Reshaping a nanobody against a UPF0102 protein

A phenylalanine projected from a helix of the UPF0102 protein SAMN00808754_1232, among glutamates and close to the edge of a β-sheet. That helix and edge strand formed the site for the nanobody followed here. Every structure was computed, and each effect on binding was judged from those models rather than measured.

Target sequence: MNCGRRQKGWQGEEVAATFLKEQGYHLRERNFRCPLGEIDIVAEEGGEIVFIEVRTRSSSAFGLPQESIDFRKQNRLRRLASFYLKQRKLHGQPCRFDVVAVLLNGQGRVARIELIRGAF

Starting nanobody: QVQLQESGGGLVQPGGSLRLSCAASGRTESALGFSWFRQAPGKEREFVATARRSGQSTFYADSVQGRFTVSRDNAKNTVYLQMNSLKPEDTAVYYCAIFVKRNQFRGEVYWGQGTQVTVSS

Here is the predicted structure of the unmutated complex.
Amino acid sequence: MNCGRRQKGWQGEEVAATFLKEQGYHLRERNFRCPLGEIDIVAEEGGEIVFIEVRTRSSSAFGLPQESIDFRKQNRLRRLASFYLKQRKLHGQPCRFDVVAVLLNGQGRVARIELIRGAF
Amino acid sequence: QVQLQESGGGLVQPGGSLRLSCAASGRTESALGFSWFRQAPGKEREFVATARRSGQSTFYADSVQGRFTVSRDNAKNTVYLQMNSLKPEDTAVYYCAIFVKRNQFRGEVYWGQGTQVTVSS
Repeated sequence: MNCGRRQKGWQGEEVAATFLKEQGYHLRERNFRCPLGEIDIVAEEGGEIVFIEVRTRSSSAFGLPQESIDFRKQNRLRRLASFYLKQRKLHGQPCRFDVVAVLLNGQGRVARIELIRGAF
Repeated sequence: QVQLQESGGGLVQPGGSLRLSCAASGRTESALGFSWFRQAPGKEREFVATARRSGQSTFYADSVQGRFTVSRDNAKNTVYLQMNSLKPEDTAVYYCAIFVKRNQFRGEVYWGQGTQVTVSS
């Protein structure tokens, strides 16, 4: 699971990271891992700690601004965020969850990027 | 809406140098930056370097750090990749990409057709 999605998503994560920096995000960490799982990107923006999930899509429905994260994944990300904040001594800091959707074209190249702030 | 043209690829011996160019035309007013990616036969496309529009911000993949330098000529809408101390592992098709902001939530990426770099004796 992680190897296959990681290889296919590496281009997407690089593109997402670049886009976020251009949007004024200050990236703290990439691919934070702990026993609870992994957070794709952790950043600072607008006075908040932002936990970011990068989703790769190959659909041609790039007119839709967001794709929901299922409830189990949301809960896992909330637990991961709590762990991160504690470990980095950032408890009490305002935080939020963003999603970056990366749309691949028919050739498997990134064509569009959509940022969903406060996705959950 | 944005067209990219790479040039400067070729055959070079190990230890040699090449300079790639990527010229952009079309609607580039909202460009965020230029990036170089590469793809060797049988491998995934991988990040090489980024030259951000804002100032002198540049980023490099670990595999090219210290050997490659990315730079921009904003007047010509062109980005360059100076490739020094080339190794056979650098053999790949090199692609230019431009990131364009559509609004605070959406961006697009345009790719060039690629230019072949071959490093061999």

Residues were numbered sequentially along each chain, without an antibody scheme. In the starting model, the binder's CDR3 ran along the target's edge strand, with F105, G107 and V109 making backbone hydrogen bonds to target L115, I113 and A111, respectively. Binder F99 rested on target V15, T18 and I113, while binder L32 met the helix phenylalanine, F19, and nearby E22. All mutations were in the binder, and each mutant was built on the running best, initially this design.

Introducing L32M, F105Y and E108K was predicted to weaken affinity greatly. Binder L32 had lain against the helix, F105 against target R117, and E108 just within reach of target R112. The mutant had no reliable pose, so its new contacts were unknown. A lysine beside R112 might have been repelled, but no single mutation could be blamed.

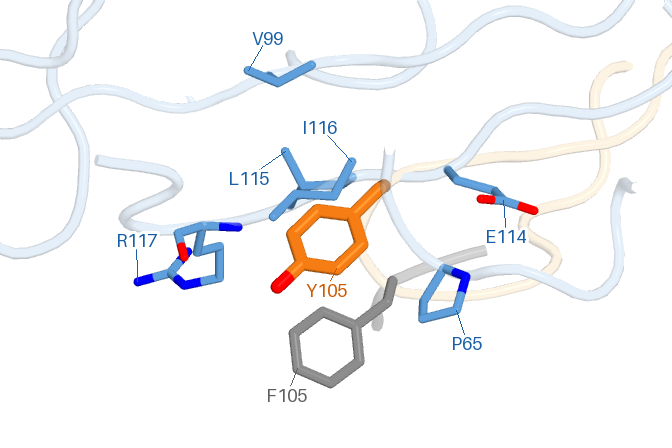
F105Y overlaid on the earlier pose near target L115 and R117, with the old side chain gray, the new one orange and target residues blue. In every panel, a dashed line is a polar contact in that particular model; the description keeps to bonds found in a majority of the models.

Computationally, the binder carrying R52N, F99W and R106F bound far less well than the running best. Binder R52 had met target K21 and E22, F99 had sat between helix and strand, and R106 had only grazed the surface. This mutant could not be placed with confidence either. Tryptophan may have been too bulky for the space at 99.

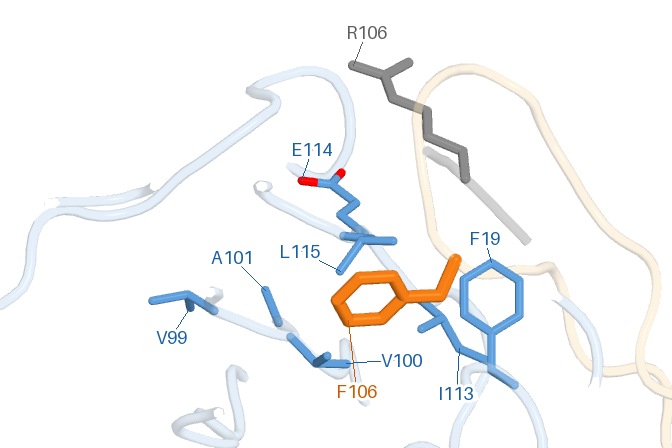
R106F overlaid on the earlier pose near target F19, I113 and E114.

By the model's reckoning, the R52K, F105Y and E108W mutant was a much weaker binder. It conserved the charge at 52 and the ring at 105, but put a large aromatic group in place of the acid near target R112. With no dependable pose, contacts could not explain the loss.

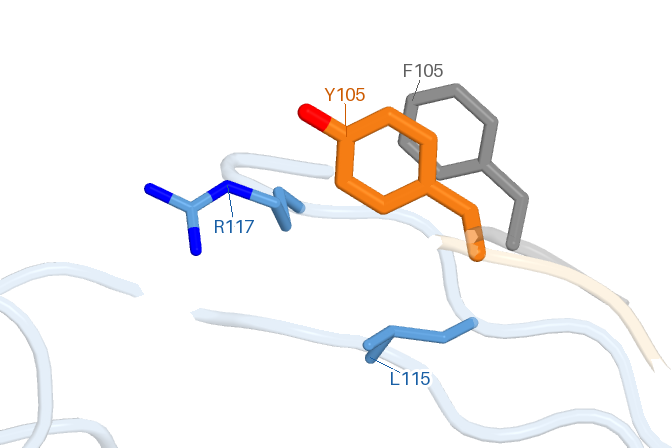
F105Y with target L115 and R117.

For R106I with E108D, the prediction was improved binding. Both original side chains had made only glancing contact. Now I106 packed against target R112 and E114, and D108 formed a salt bridge with R112. Isoleucine suits a strand and can lie against the aliphatic stems of charged residues, while removing an arginine near R112 may also have eased repulsion. The pair was carried forward, its credit undivided.

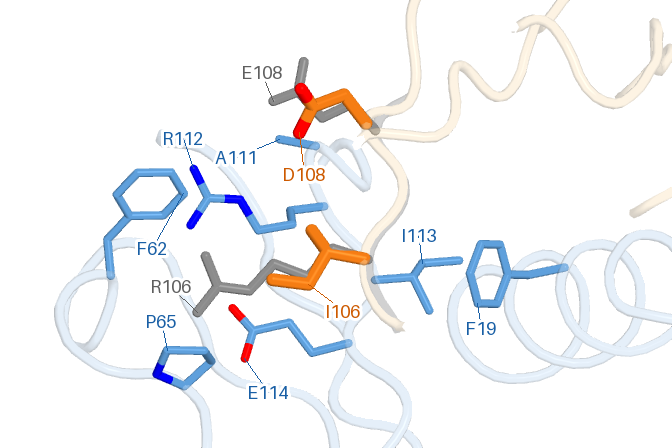
R106I and E108D with target A111, R112, I113 and E114.

The L32R and F105Y mutant was expected to bind less tightly than the new running best. R32 made a hydrogen bond to the backbone of target E22 but gave up leucine's packing on F19. Y105 reproduced the contacts of phenylalanine with target L115 and R117. The lost hydrophobic contact was thus the more visible cost, though not a proven cause.

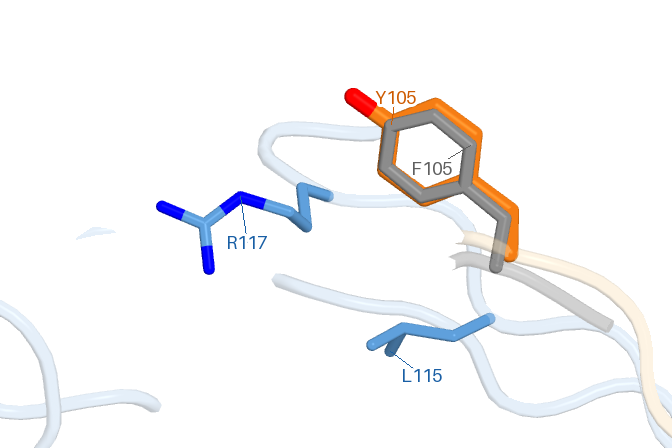
F105Y beside target L115 and R117.

With T50Y, F99Y and F105W, predicted affinity fell sharply. Y50 reached target T18 and hydrogen-bonded to E22, where threonine had hardly made contact, and W105 added packing on L115. However, Y99 lost target F19, and binder R45, Q104 and W111 lost contacts with target Q11, Q23 and V15, respectively. The larger side chains seemed to gain locally while disturbing the overall fit.

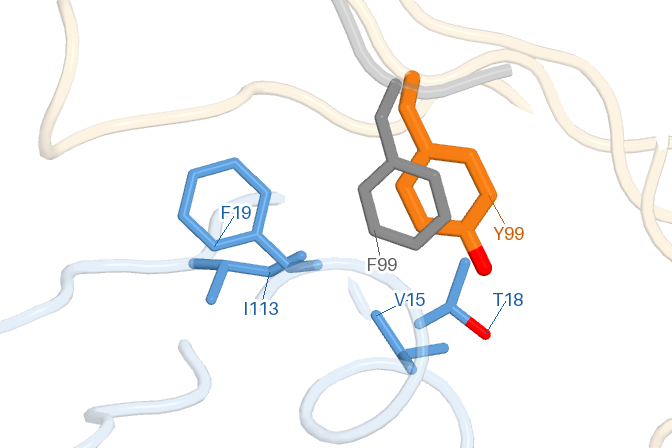
F99Y with target V15, T18, F19 and I113.

Combining F99Y, R102W and V109L was predicted to weaken binding severely, and no trustworthy pose emerged. The mutations removed a positive charge near target R112, but also enlarged two well-packed residues: F99 on the helix, and V109 against target V110, A111 and I113. Crowding, or a hydroxyl in a largely nonpolar space, was a plausible explanation.

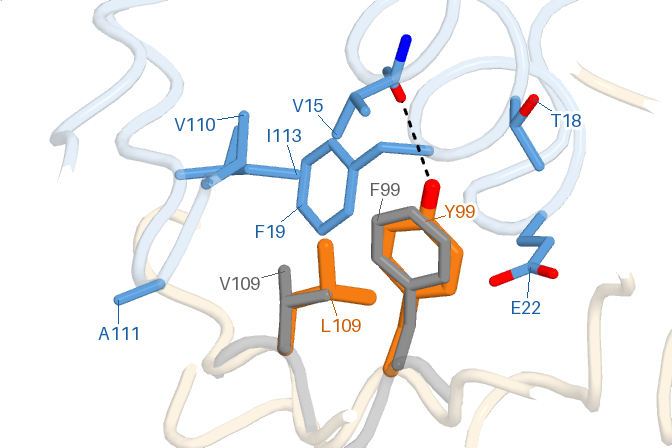
F99Y and V109L with target V15, T18, F19, V110, A111 and I113.

Computationally, the binder carrying G33S alone compared favorably with the running best. Glycine had brushed target E22, yet serine made no steady contact. Instead the pose shifted: binder F47 and Y95 gained target W10 and R109, while binder F37, R45 and R52 lost packing on V15, Q11 and E22. Serine may have acted indirectly by restricting the CDR1 backbone. It was retained.

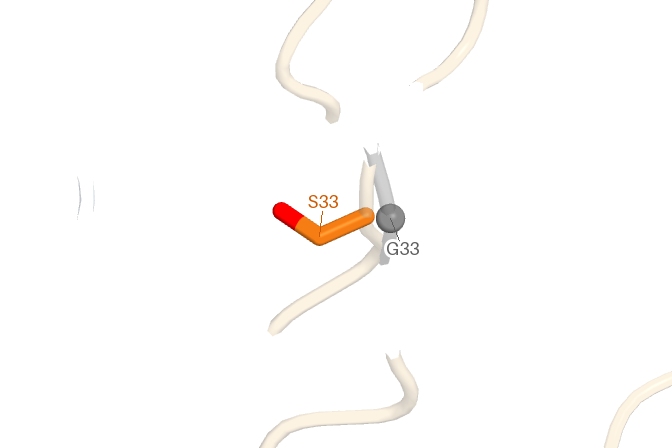
G33S with the old binder overlaid on the new pose and no target residue close enough to draw.

By the model's reckoning, the N103Y and V109F mutant bound far more weakly. Y103 found no stable partner. F109 kept the backbone bond to target A111 and extended to V15 and I113, but binder F99 lost its packing on V15 and T18. The new ring apparently competed with F99 for the same surface, and a new salt bridge from binder R52 to target E22 did not compensate.

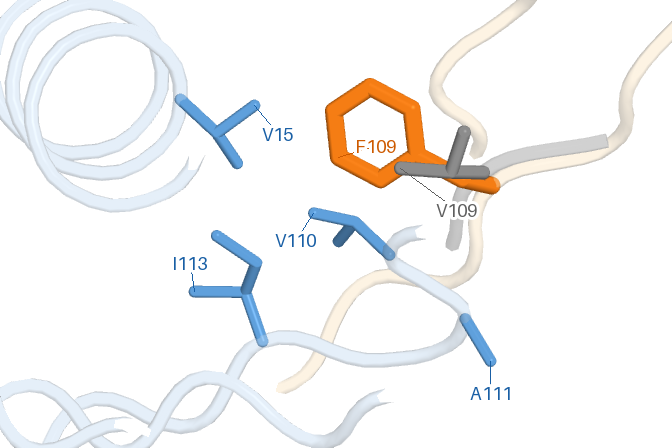
V109F with target V15, V110, A111 and I113.

For R102V, F105Y and G107A together, the computed verdict was stronger binding. V102 removed a like charge near target R112, and Y105 packed on L115 as well as R117. A107 kept the backbone bond to I113 while setting its methyl group against F19. The pose shifted again, letting binder S33 hydrogen-bond to target E22 and binder F37 pack on E14 and V15, although the contacts of F47 with W10 and Y95 with R109 lapsed. All three mutations were kept. F105Y had appeared in three weaker mutants, so its effect could not be read apart from its companions.

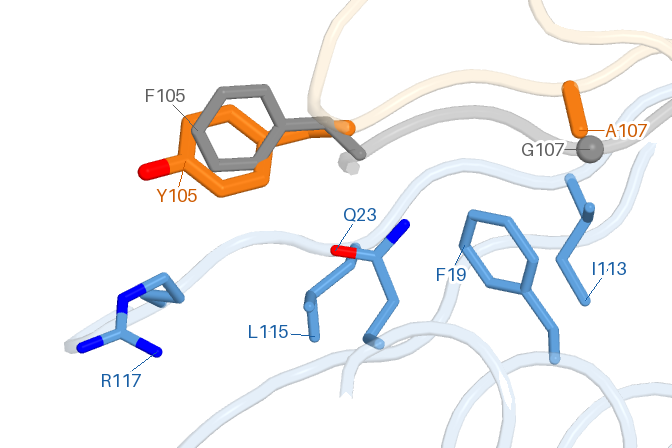
F105Y and G107A with target F19, I113, L115 and R117.

The mutant with S33V, Y105L and I106N was expected to hold the target less tightly than the running best. V33 still touched target E22 but had no hydroxyl to bond with it. L105 preserved the listed contacts of tyrosine, whereas N106 kept target E114 and lost R112. Removing a polar partner at one position and nonpolar packing at another could both have contributed.

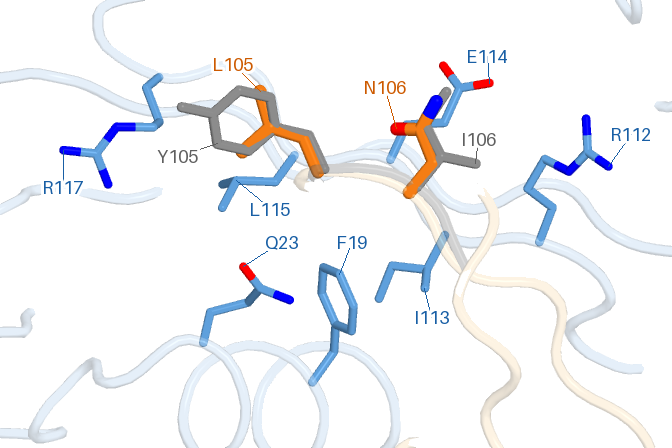
Y105L and I106N with target R112, E114, L115 and R117.

With S33D, R52Q and D108N, predicted affinity dropped steeply. The binder took a different pose, with D33 near target P65, Q52 on L64 and N108 near R117. The mutations had erased the salt bridges from binder R52 to target E22 and from D108 to R112, and replaced the serine that bonded to E22 with an acid. Together they probably spoiled the charge match to the site.

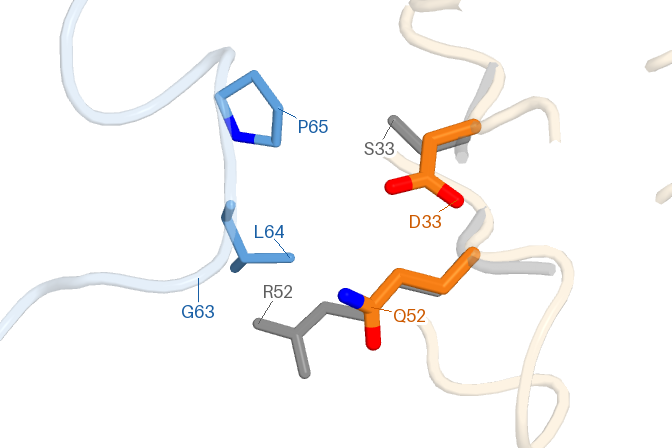
R52Q and S33D near target G63, L64 and P65, with the old binder overlaid on the new pose.

The mutations F34Y, R52K and N103S were predicted to improve affinity. Positions 34 and 103 had no steady target contact before or after. K52 only skimmed target E22, giving up arginine's salt bridge to it and a hydrogen bond to the backbone of K21. The contacts did not explain the gain, which might have come from loop conformation. This mutant became the running best.

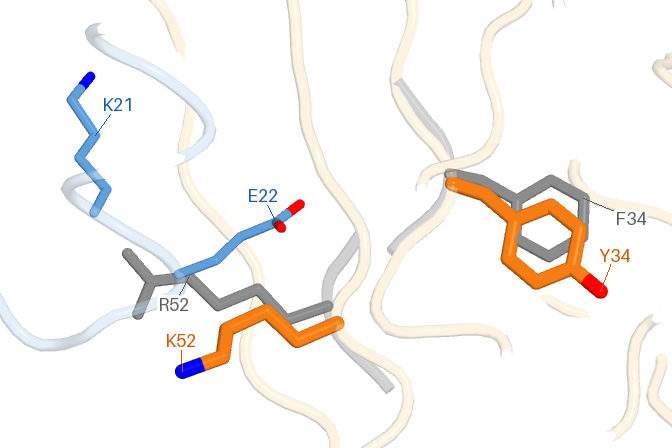
R52K and F34Y with target K21 and E22.

Computationally, the binder carrying S33T, S35T and F99L bound less well than the running best. T33 packed on target T18 and E22 but lost the hydrogen bond, and T35 stayed marginal. L99 retained V15 and F19 while losing T18 and E22, and binder F47 and W111 also lost helix contacts. Leucine seemed to cover less of the helix than a flat phenyl ring.

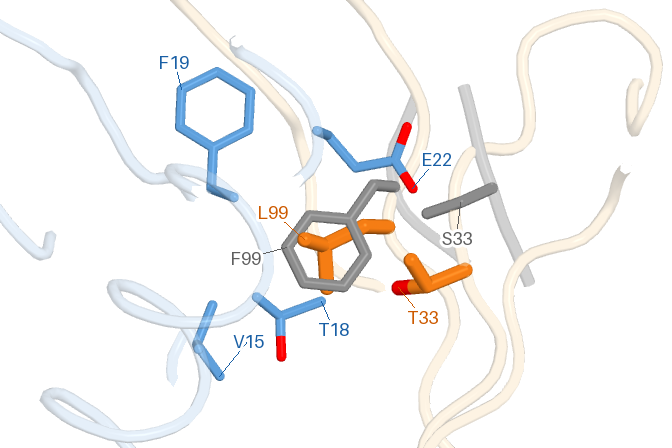
F99L and S33T with target V15, T18, F19 and E22.

By the model's reckoning, the S35Y, F59T and I106M mutant was a weaker binder. Y35 packed on target T18 and hydrogen-bonded to E22, both only grazed by serine, and binder K52 gained a salt bridge to E22. T59 lost a faint contact with K21, while M106 kept R112 and E114. These contacts left the decline unexplained, although methionine's flexibility might have carried a cost.

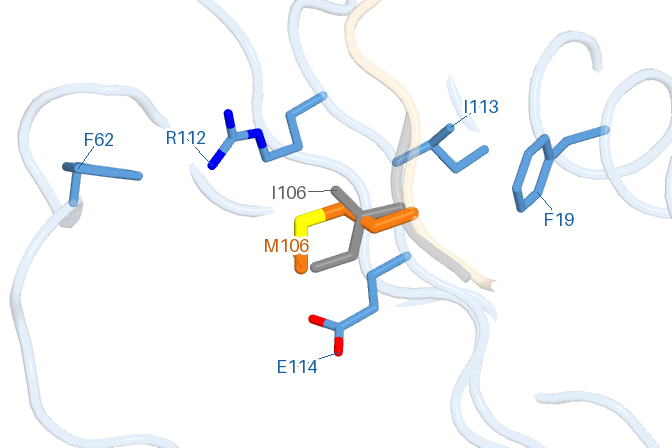
I106M with target R112, I113 and E114.

For L32F, F59L and I106L, the prediction was weakened binding. F32 packed on target F19 and E22, which leucine by then scarcely reached. L59 remained at the fringe of K21, and L106 met the same R112 and E114 as isoleucine. Again the contacts offered no clear cause. Leucine, like methionine, lacks the β-branching that may have steadied the strand at 106.

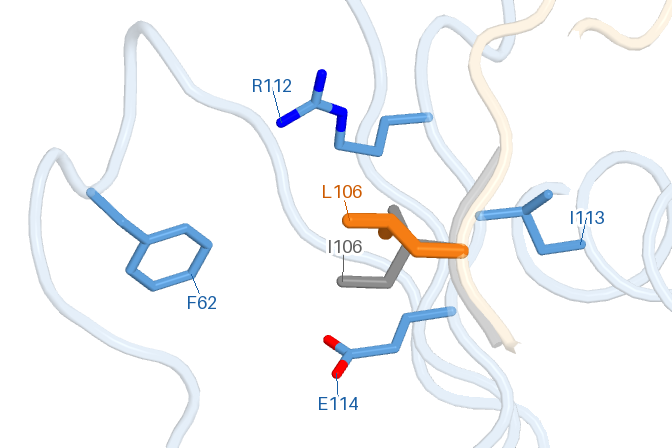
I106L with target F62, R112 and E114.

The S35R, Y105L and I106Y mutant was expected to bind far less tightly, and it yielded no credible pose. It put a long, charged residue where serine had lain near target T18 and E22, and replaced two side chains packed along the target strand. Crowding at 35 or 106 was possible but could not be confirmed.

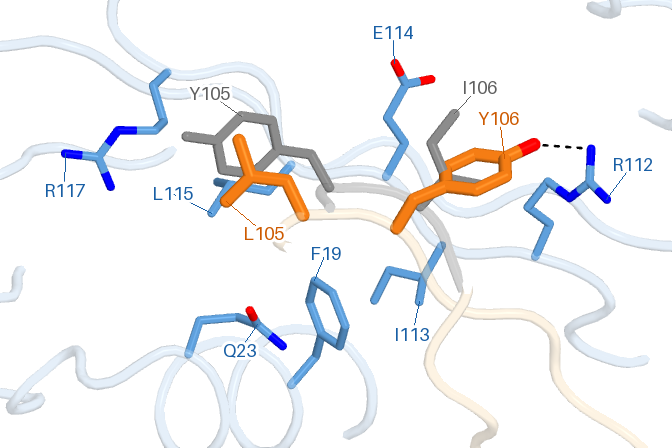
Y105L and I106Y with target R112, E114, L115 and R117.

The best design overall was therefore the one completed by F34Y, R52K and N103S, which also carried G33S, R102V, F105Y, R106I, G107A and E108D. Its interface was modelled with confidence, and its predicted binding was far better than at the start.

Final nanobody: QVQLQESGGGLVQPGGSLRLSCAASGRTESALSYSWFRQAPGKEREFVATAKRSGQSTFYADSVQGRFTVSRDNAKNTVYLQMNSLKPEDTAVYYCAIFVKVSQYIADVYWGQGTQVTVSS

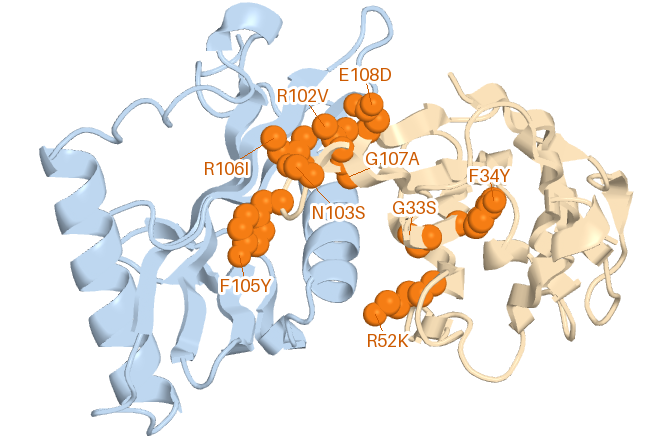
The final complex, with the target pale blue, the binder pale orange and side chains differing from the start as orange spheres.

The predictions favored a binder that paired with the target's edge strand through the backbones of binder positions 105, 107 and 109. Along that strand they favored an aromatic at 105 against target L115 and R117, isoleucine at 106 across R112 and E114, alanine at 107 against F19, aspartate at 108 opposite R112, and a compact valine at 109. On the helix they favored phenylalanine at binder position 99, covering target V15, T18, F19 and E22, and serine at 33 as a small hydrogen-bond partner for E22. Binder Q104 bonded to target Q23, and framework F37, R45, F47 and W111 completed the interface.

Most of these preferences were inferred from combined mutations, since only G33S was tested alone. With that caution, the predictions argued against replacing binder F99, enlarging 35 or 109, placing an acid at 33, or removing the acid at 108. They favored a close fit with matched charges over added bulk, since extra contacts repeatedly accompanied weaker computed binding.